Biochemist: The target is UPF0235 protein MGEO_18590 from Rhodobacterales, possibly a single domain of it: MSKNSLASFAQSGATLAVRVTPNARANKVEIEDETIKISVTAPPADGKANAAVIKLLSKALGVAKTRLNLVQGHKGRDKVFRLD

The starting binder is a nanobody: EVQLVESGGGLVQAGDSLRLSCTASGRTSGIFSTAWFRQAPGKEREFVSVIRRLSRSIDYADSVRGRFSISADSAKNTVYLQMNSLKPEDTAVYYCAVLTYSTPRSTRDESVYDHWGQGTQVTVSS

Co-folded model of the target and the binder:
């Protein structure tokens, strides 16, 4: 997982679709067509997976975590983030 | 907003080549994918080709694979469709379309595209 590997997509107002796999063997970020696939070792419960996803995604984008807002998929694997 | 202008359509003979251009203006840094679709008289609009920015991949409809190629010139905000070995069956209005958000939905599906050009006519005579 490279820091800033998605930096060119870090425009204010960007909408980022993410497919999340919780309880994975390793944390990783992958790209499939026009979606971002994120695996996290964290369990899905109590926002733990969401926090891990935000950490990985913000690192890949090269932005502060506070710029990422989960706008869809709070309880599902298919999430949409908006970048402030 | 994003605005799209297609150009390069025309009347050609079977076997000829033609290059279509799709030039984008406005908030072009937000474009994830640019695609070409076409609609022949009396037929539904169909997917032709797409260039994807996030995955850096390209796809073609089977009917055009090997004859058409899609490319981008990011400095000019322009996507090209090079059409070689044209056939009468390629006669259609060609549309460019852009996707300005990331999505797990298929980029072959016309319903995911949120901005469209007005189209350019390509006519291939036998």
């Amino acid at each position: 997982m490279s820091k800033n590997s998605l930096a060119s997509f870090a425009q204010s107002g960007a909408t980022l679709a993410v497919r999340v796999t919780p309880n994975a063997r390793a944390n990783k970020v992958e790209i499939e067509d026009e979606t971002i696939k994120i695996s996290v070792t964290a369990p899905p419960a109590d926002g733990k997976a969401n926090a891990a996803v935000i950490k990985l995604l913000s690192k890949a984008l090269g932005v502060a975590k506070t710029r990422l807002n989960l706008v869809q998929g709070h309880k599902g694997r298919d999430k949409v983030f908006r970048l402030d | 907003e994003v605005q799209l202008v297609e150009s390069g359509g025309g009347l050609v003979q079977a076997g000829d080549s033609l290059r279509l251009s799709c030039t984008a203006s406005g908030r072009t840094s937000g474009i994830f994918s640019t695609a070409w679709f076409r609609q022949a008289p009396g037929k539904e609009r169909e997917f032709v080709s797409v260039i994807r920015r996030l995955s850096r991949s390209i796809d073609y409809a089977d009917s055009v694979r090997g004859r058409f190629s899609i490319s981008a010139d990011s400095a000019k905000n322009t996507v090209y469709l090079q059409m070689n070995s044209l056939k009468p069956e390629d006669t259609a209005v060609y549309y460019c379309a852009v996707l300005t958000y990331s999505t797990p939905r298929s980029t072959r599906d016309e319903s995911v595209y949120d901005h469209w050009g007005q189209g350019t006519q390509v006519t291939v005579s036998s």

Where do they meet?

Structural biologist: The binder's three CDR loops gather around the target loop bearing Asp33 and Glu34, also reaching target Phe9 and the strand from Thr15 to Ala17. Numbering is sequential along each chain, rather than by an antibody scheme. All structures and outcomes here are computed, with no experimental confirmation.

Biochemist: The first trial is P104F in CDR3, where the proline only grazes target Ala17 and Thr35. Would binding be better or worse?

Structural biologist: Better, by prediction, so this becomes the parent, the design on which further substitutions are made. Phe104 lies against target Ala17, Val18, Arg19, Thr35 and Asp78. Its broad ring probably covers strand surface that proline cannot reach.

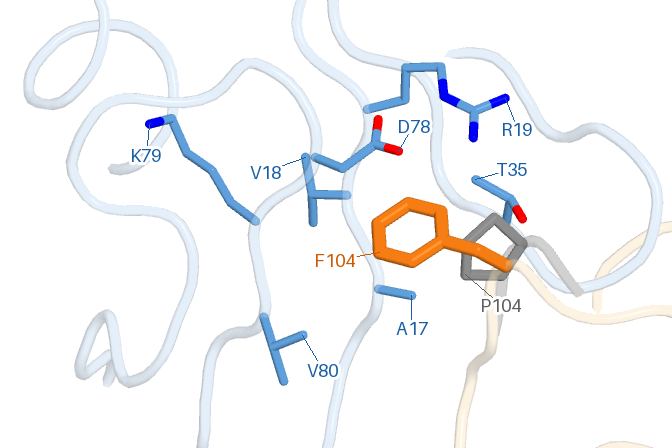
P104F, with the old side chain gray, the new one orange, and target residues including Ala17, Arg19 and Asp78 blue. Each close-up shows one of several predicted models, with close polar atoms joined by dashes; the text goes by what most predictions agree on, which may be fewer bonds.

Biochemist: Binder Thr107, in CDR3, now hydrogen-bonds to target Asp33 and rests against Glu34. Is T107G favorable?

Structural biologist: It is predicted to be neutral, and the parent stays. Glycine hardly reaches target Glu34, but binder Arg52 gains a salt bridge to that residue, which may offset the loss.

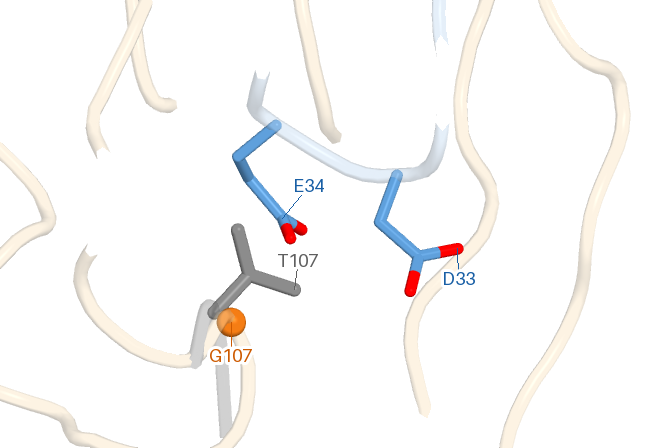
T107G beside target Asp33 and Glu34.

Biochemist: Next come R53K and S102D together. Binder Arg53, in CDR2, touches target Phe9. Binder Ser102, in CDR3, fits against target Leu16 and Ala17 and hydrogen-bonds to the backbone of Thr15, Ala17 and Glu34. Would the variant lose grip?

Structural biologist: Yes, its predicted grip loosens greatly. Lys53 still touches target Phe9, but Asp102 sits near the similarly charged target Glu34, and binder Thr103 loses its backbone bonds. Repulsion is a plausible cause, though neither substitution is isolated.

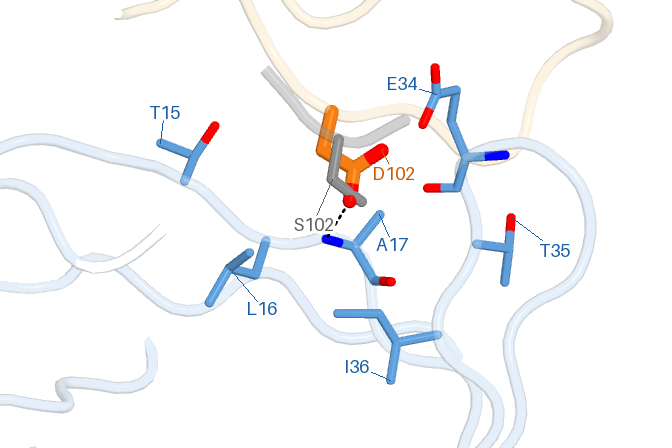
S102D among target Thr15, Leu16, Ala17 and Glu34.

Biochemist: F104R replaces the ring spanning target Ala17 to Arg19, Thr35 and Asp78. Does it bind less well than the parent?

Structural biologist: Yes, far less well in the model. Arg104 forms a salt bridge with target Asp78 but gives up the ring's other contacts. An ion pair apparently cannot replace that broad coverage.

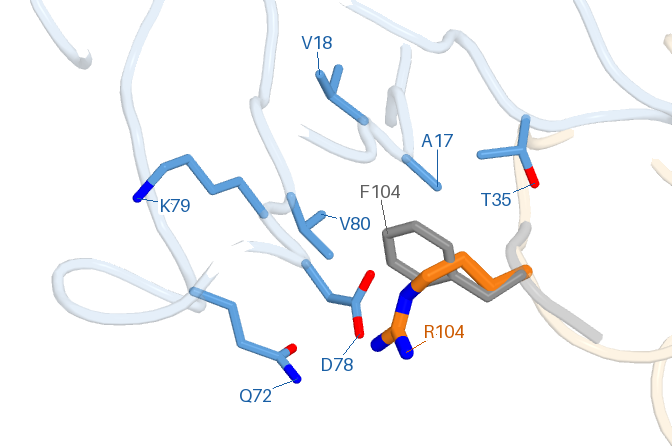
F104R near target Ala17, Thr35 and Asp78.

Biochemist: S102Y with T107N changes both the serine bonded to the target backbone and the threonine bonded to target Asp33. A stronger binder or a weaker one?

Structural biologist: A much weaker one, as computed, with no reliable bound arrangement to inspect. Tyrosine may be too large for the serine's space, but the asparagine could contribute too.

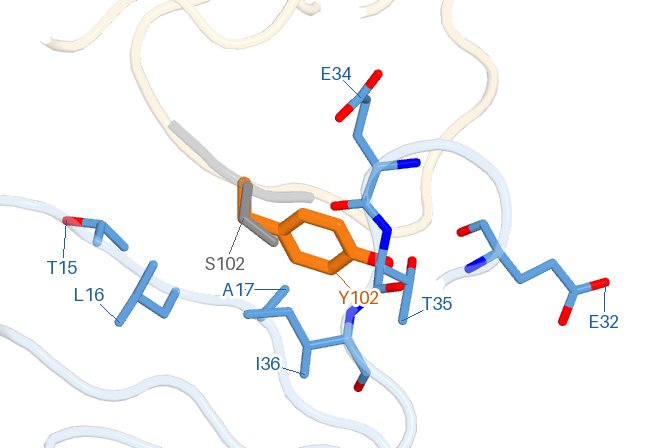
S102Y laid onto the earlier design's pose, near target Thr15, Ala17 and Glu34.

Biochemist: S102I changes only that serine, beside target Leu16 and Ala17. Does binding improve?

Structural biologist: No, predicted binding declines sharply, and the binder cannot be placed with confidence. Isoleucine adds branched bulk and removes the hydroxyl. A need for a small, neutral hydrogen-bonding residue would fit all three replacements.

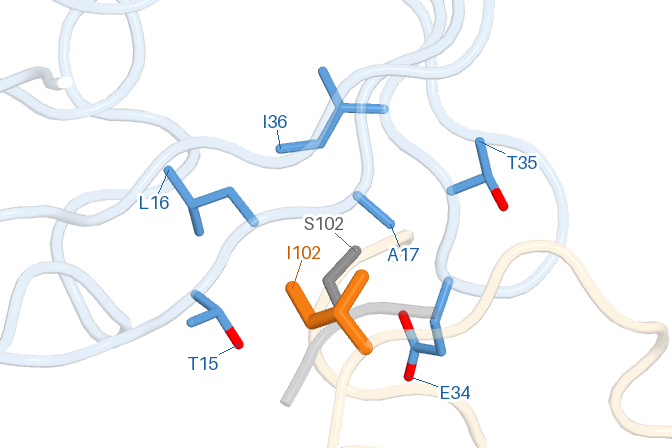
S102I beside target Leu16, Ala17 and Glu34.

Biochemist: In CDR2, Ser55 touches target Asp33 and hydrogen-bonds to its backbone. Would S55A make binding worse or better?

Structural biologist: Better, the prediction says, and it joins Phe104 in the parent. The Ala55 backbone bonds to target Glu34, while binder Thr107 adds packing and a backbone bond to target Asp33. Removing the hydroxyl may let the loops settle together more closely.

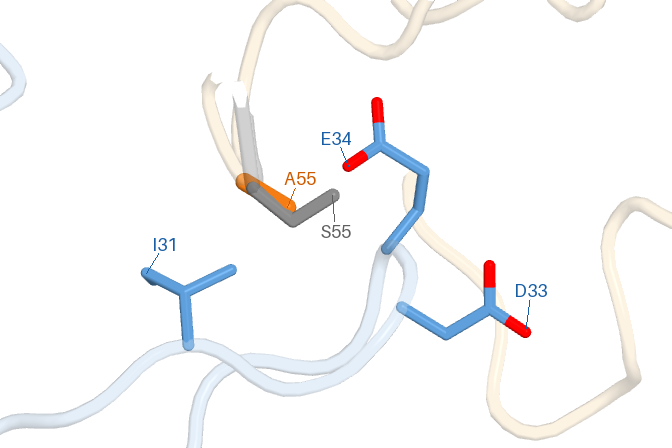
S55A near target Ile31, Asp33 and Glu34.

Biochemist: On this parent, binder Thr107 holds target Asp33 through side chain and backbone, and touches Glu34. Is T107G favorable here?

Structural biologist: No, it is modelled as unfavorable. The Gly107 backbone bonds to target Glu34 and the binder's Arg52 salt bridge reappears, but position 107 lets go of target Asp33. Threonine seems to matter more alongside Ala55, so a once neutral substitution now has a cost.

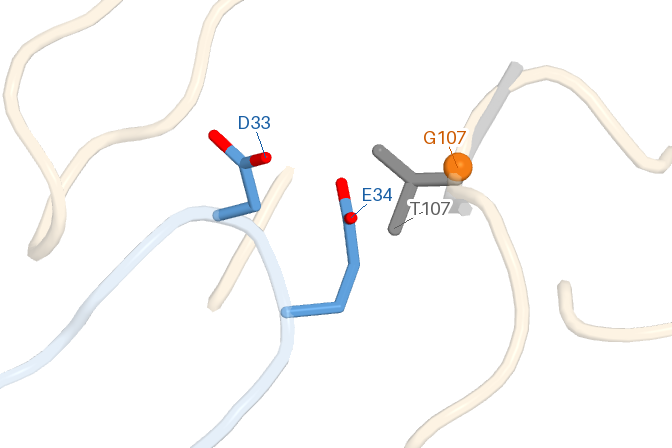
T107G with target Asp33 and Glu34.

Biochemist: Binder Ser33, in CDR1, hydrogen-bonds to target Glu34, and the backbone of Thr103, in CDR3, bonds to target Glu34 and Thr35. Would S33R with T103Y loosen the grip?

Structural biologist: Yes, the expected grip is far looser, and no dependable pose emerges. The larger side chains might crowd the target loop, but their effects cannot be separated.

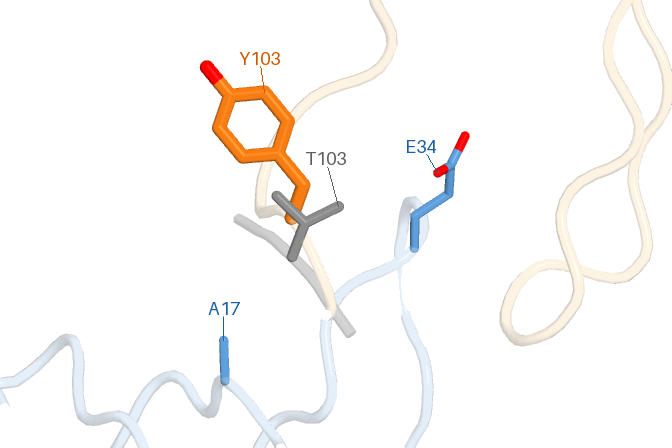
T103Y near target Ala17 and Glu34.

Biochemist: Binder Phe32, in CDR1, leans on target Phe9. Does F32K bind less well?

Structural biologist: Yes, less well by prediction. Lys32 touches target Ser8, Phe9 and Glu34 and bonds to the Ser8 backbone, while binder Arg53 leaves target Phe9. The new contacts probably fail to repay the lost pairing of aromatic rings.

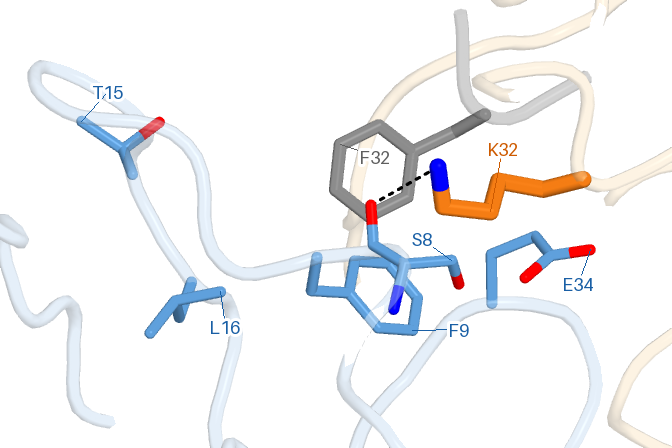
F32K beside target Ser8, Phe9 and Glu34.

Biochemist: F32L puts an aliphatic side chain in place of that ring against target Phe9. Stronger or weaker?

Structural biologist: Weaker, as modelled. Leucine still meets target Phe9, so the contacts alone do not explain it. Together with the lysine result, it suggests a preference for a flat aromatic face.

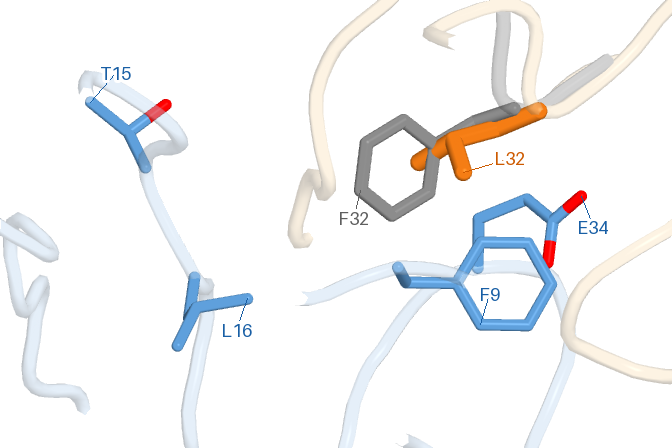
F32L near target Phe9 and Leu16.

Biochemist: Binder Leu54, in CDR2, nestles against target Phe9, Ile31 and Glu34, and its backbone bonds to Glu34. Does L54Y improve binding?

Structural biologist: No, computed binding falls steeply. Tyr54 keeps target Phe9 and Ile31 but loses Glu34, and binder Ala55 and Ser102 lose backbone bonds. The rigid ring may push the binder out of register.

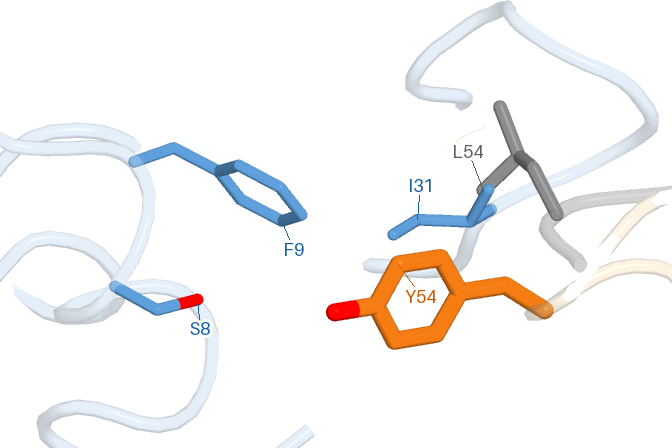
L54Y, with the old binder laid onto the new pose, near target Ser8, Phe9 and Ile31.

Biochemist: L54M changes the same leucine, together with Y101R in CDR3, where the tyrosine just brushes target Thr15. Would the pair be better or worse?

Structural biologist: Better in the prediction, and both enter the parent. Met54 keeps leucine's contacts and extends to target Leu6 and Ile36, while Arg101 remains at the fringe by target Thr15. A flexible chain plausibly suits this hydrophobic patch where tyrosine does not, but neither substitution can take the credit alone.

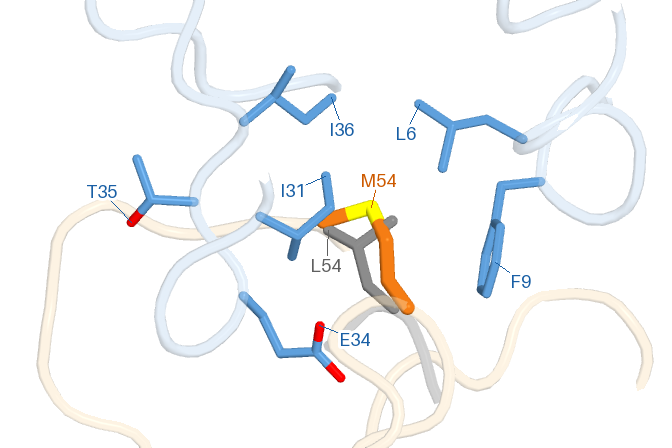
L54M among target Leu6, Phe9, Ile31 and Ile36.

Biochemist: Binder Ser106, in CDR3, scarcely meets target Asp33. Is S106H favorable?

Structural biologist: It is neutral as computed, so serine stays. His106 hydrogen-bonds to target Asp33, but that may merely replace bonds to water.

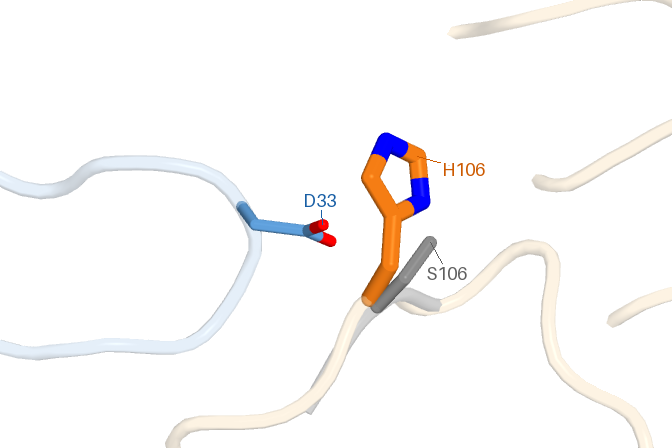
S106H beside target Asp33.

Biochemist: Its binder neighbor Arg105 also only skims target Asp33. Would R105T lose grip?

Structural biologist: No, the predicted grip is about the same, and the parent is kept. Threonine is similarly peripheral, suggesting that this side chain contributes little.

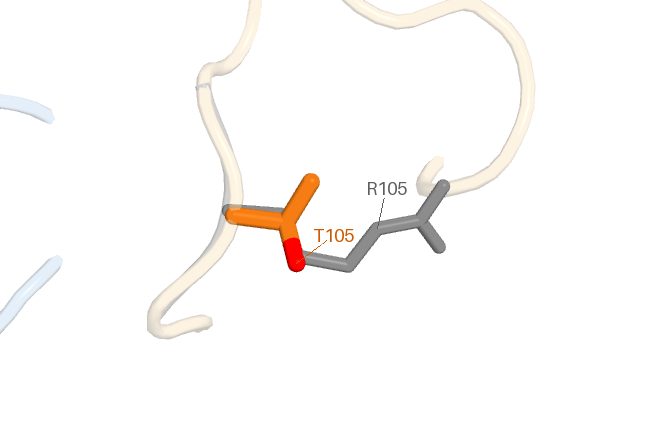
R105T, with no target residue close enough to be drawn.

Biochemist: S33P replaces the CDR1 serine that hydrogen-bonds to target Glu34. Does it bind less well?

Structural biologist: Yes, it is predicted to bind far less well, and its placement is uncertain. Proline removes the hydroxyl and backbone NH and restricts the loop, any of which could disturb the fit.

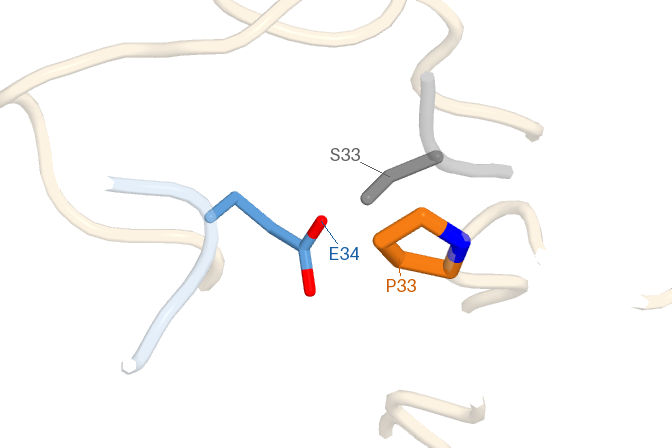
S33P near target Glu34.

Biochemist: Which design is best overall?

Structural biologist: The one carrying L54M, S55A, Y101R and P104F, with a confidently modelled interface and far better predicted binding than the start: EVQLVESGGGLVQAGDSLRLSCTASGRTSGIFSTAWFRQAPGKEREFVSVIRRMARSIDYADSVRGRFSISADSAKNTVYLQMNSLKPEDTAVYYCAVLTRSTFRSTRDESVYDHWGQGTQVTVSS

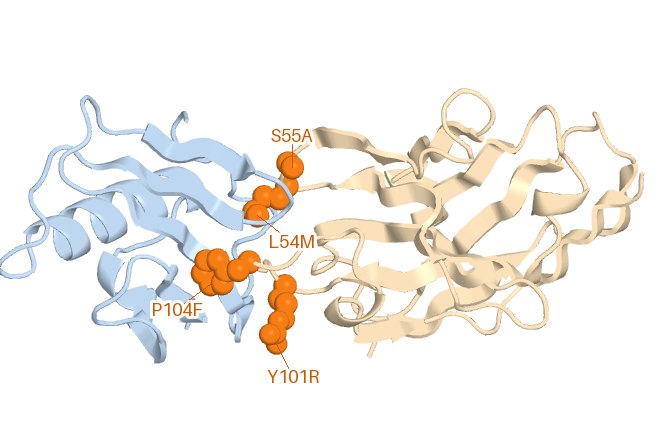
The whole final complex, with the target pale blue, the binder pale orange, and side chains that differ from the start as orange spheres.

Biochemist: What does this target want from a binder?

Structural biologist: The predictions favor a close polar fit around target Asp33 and Glu34, supplied by binder Ser33, Arg52 and Thr107 and the backbones of Ala55 and Thr103, with small, neutral Ser102 bonding to the adjacent target strand.

They also favor nonpolar cover beside that loop: binder Phe104 across the target strands, an aromatic ring at binder position 32 against target Phe9, and probably a flexible hydrophobic chain at binder position 54. Binder positions 105 and 106 tolerate the substitutions tried.

In the binder, they argue against bulk or negative charge at 102, proline and possibly bulk at 33, tyrosine at 54, glycine at 107 once Ala55 is present, and trading the phenylalanine at 32 or 104 for a positive charge.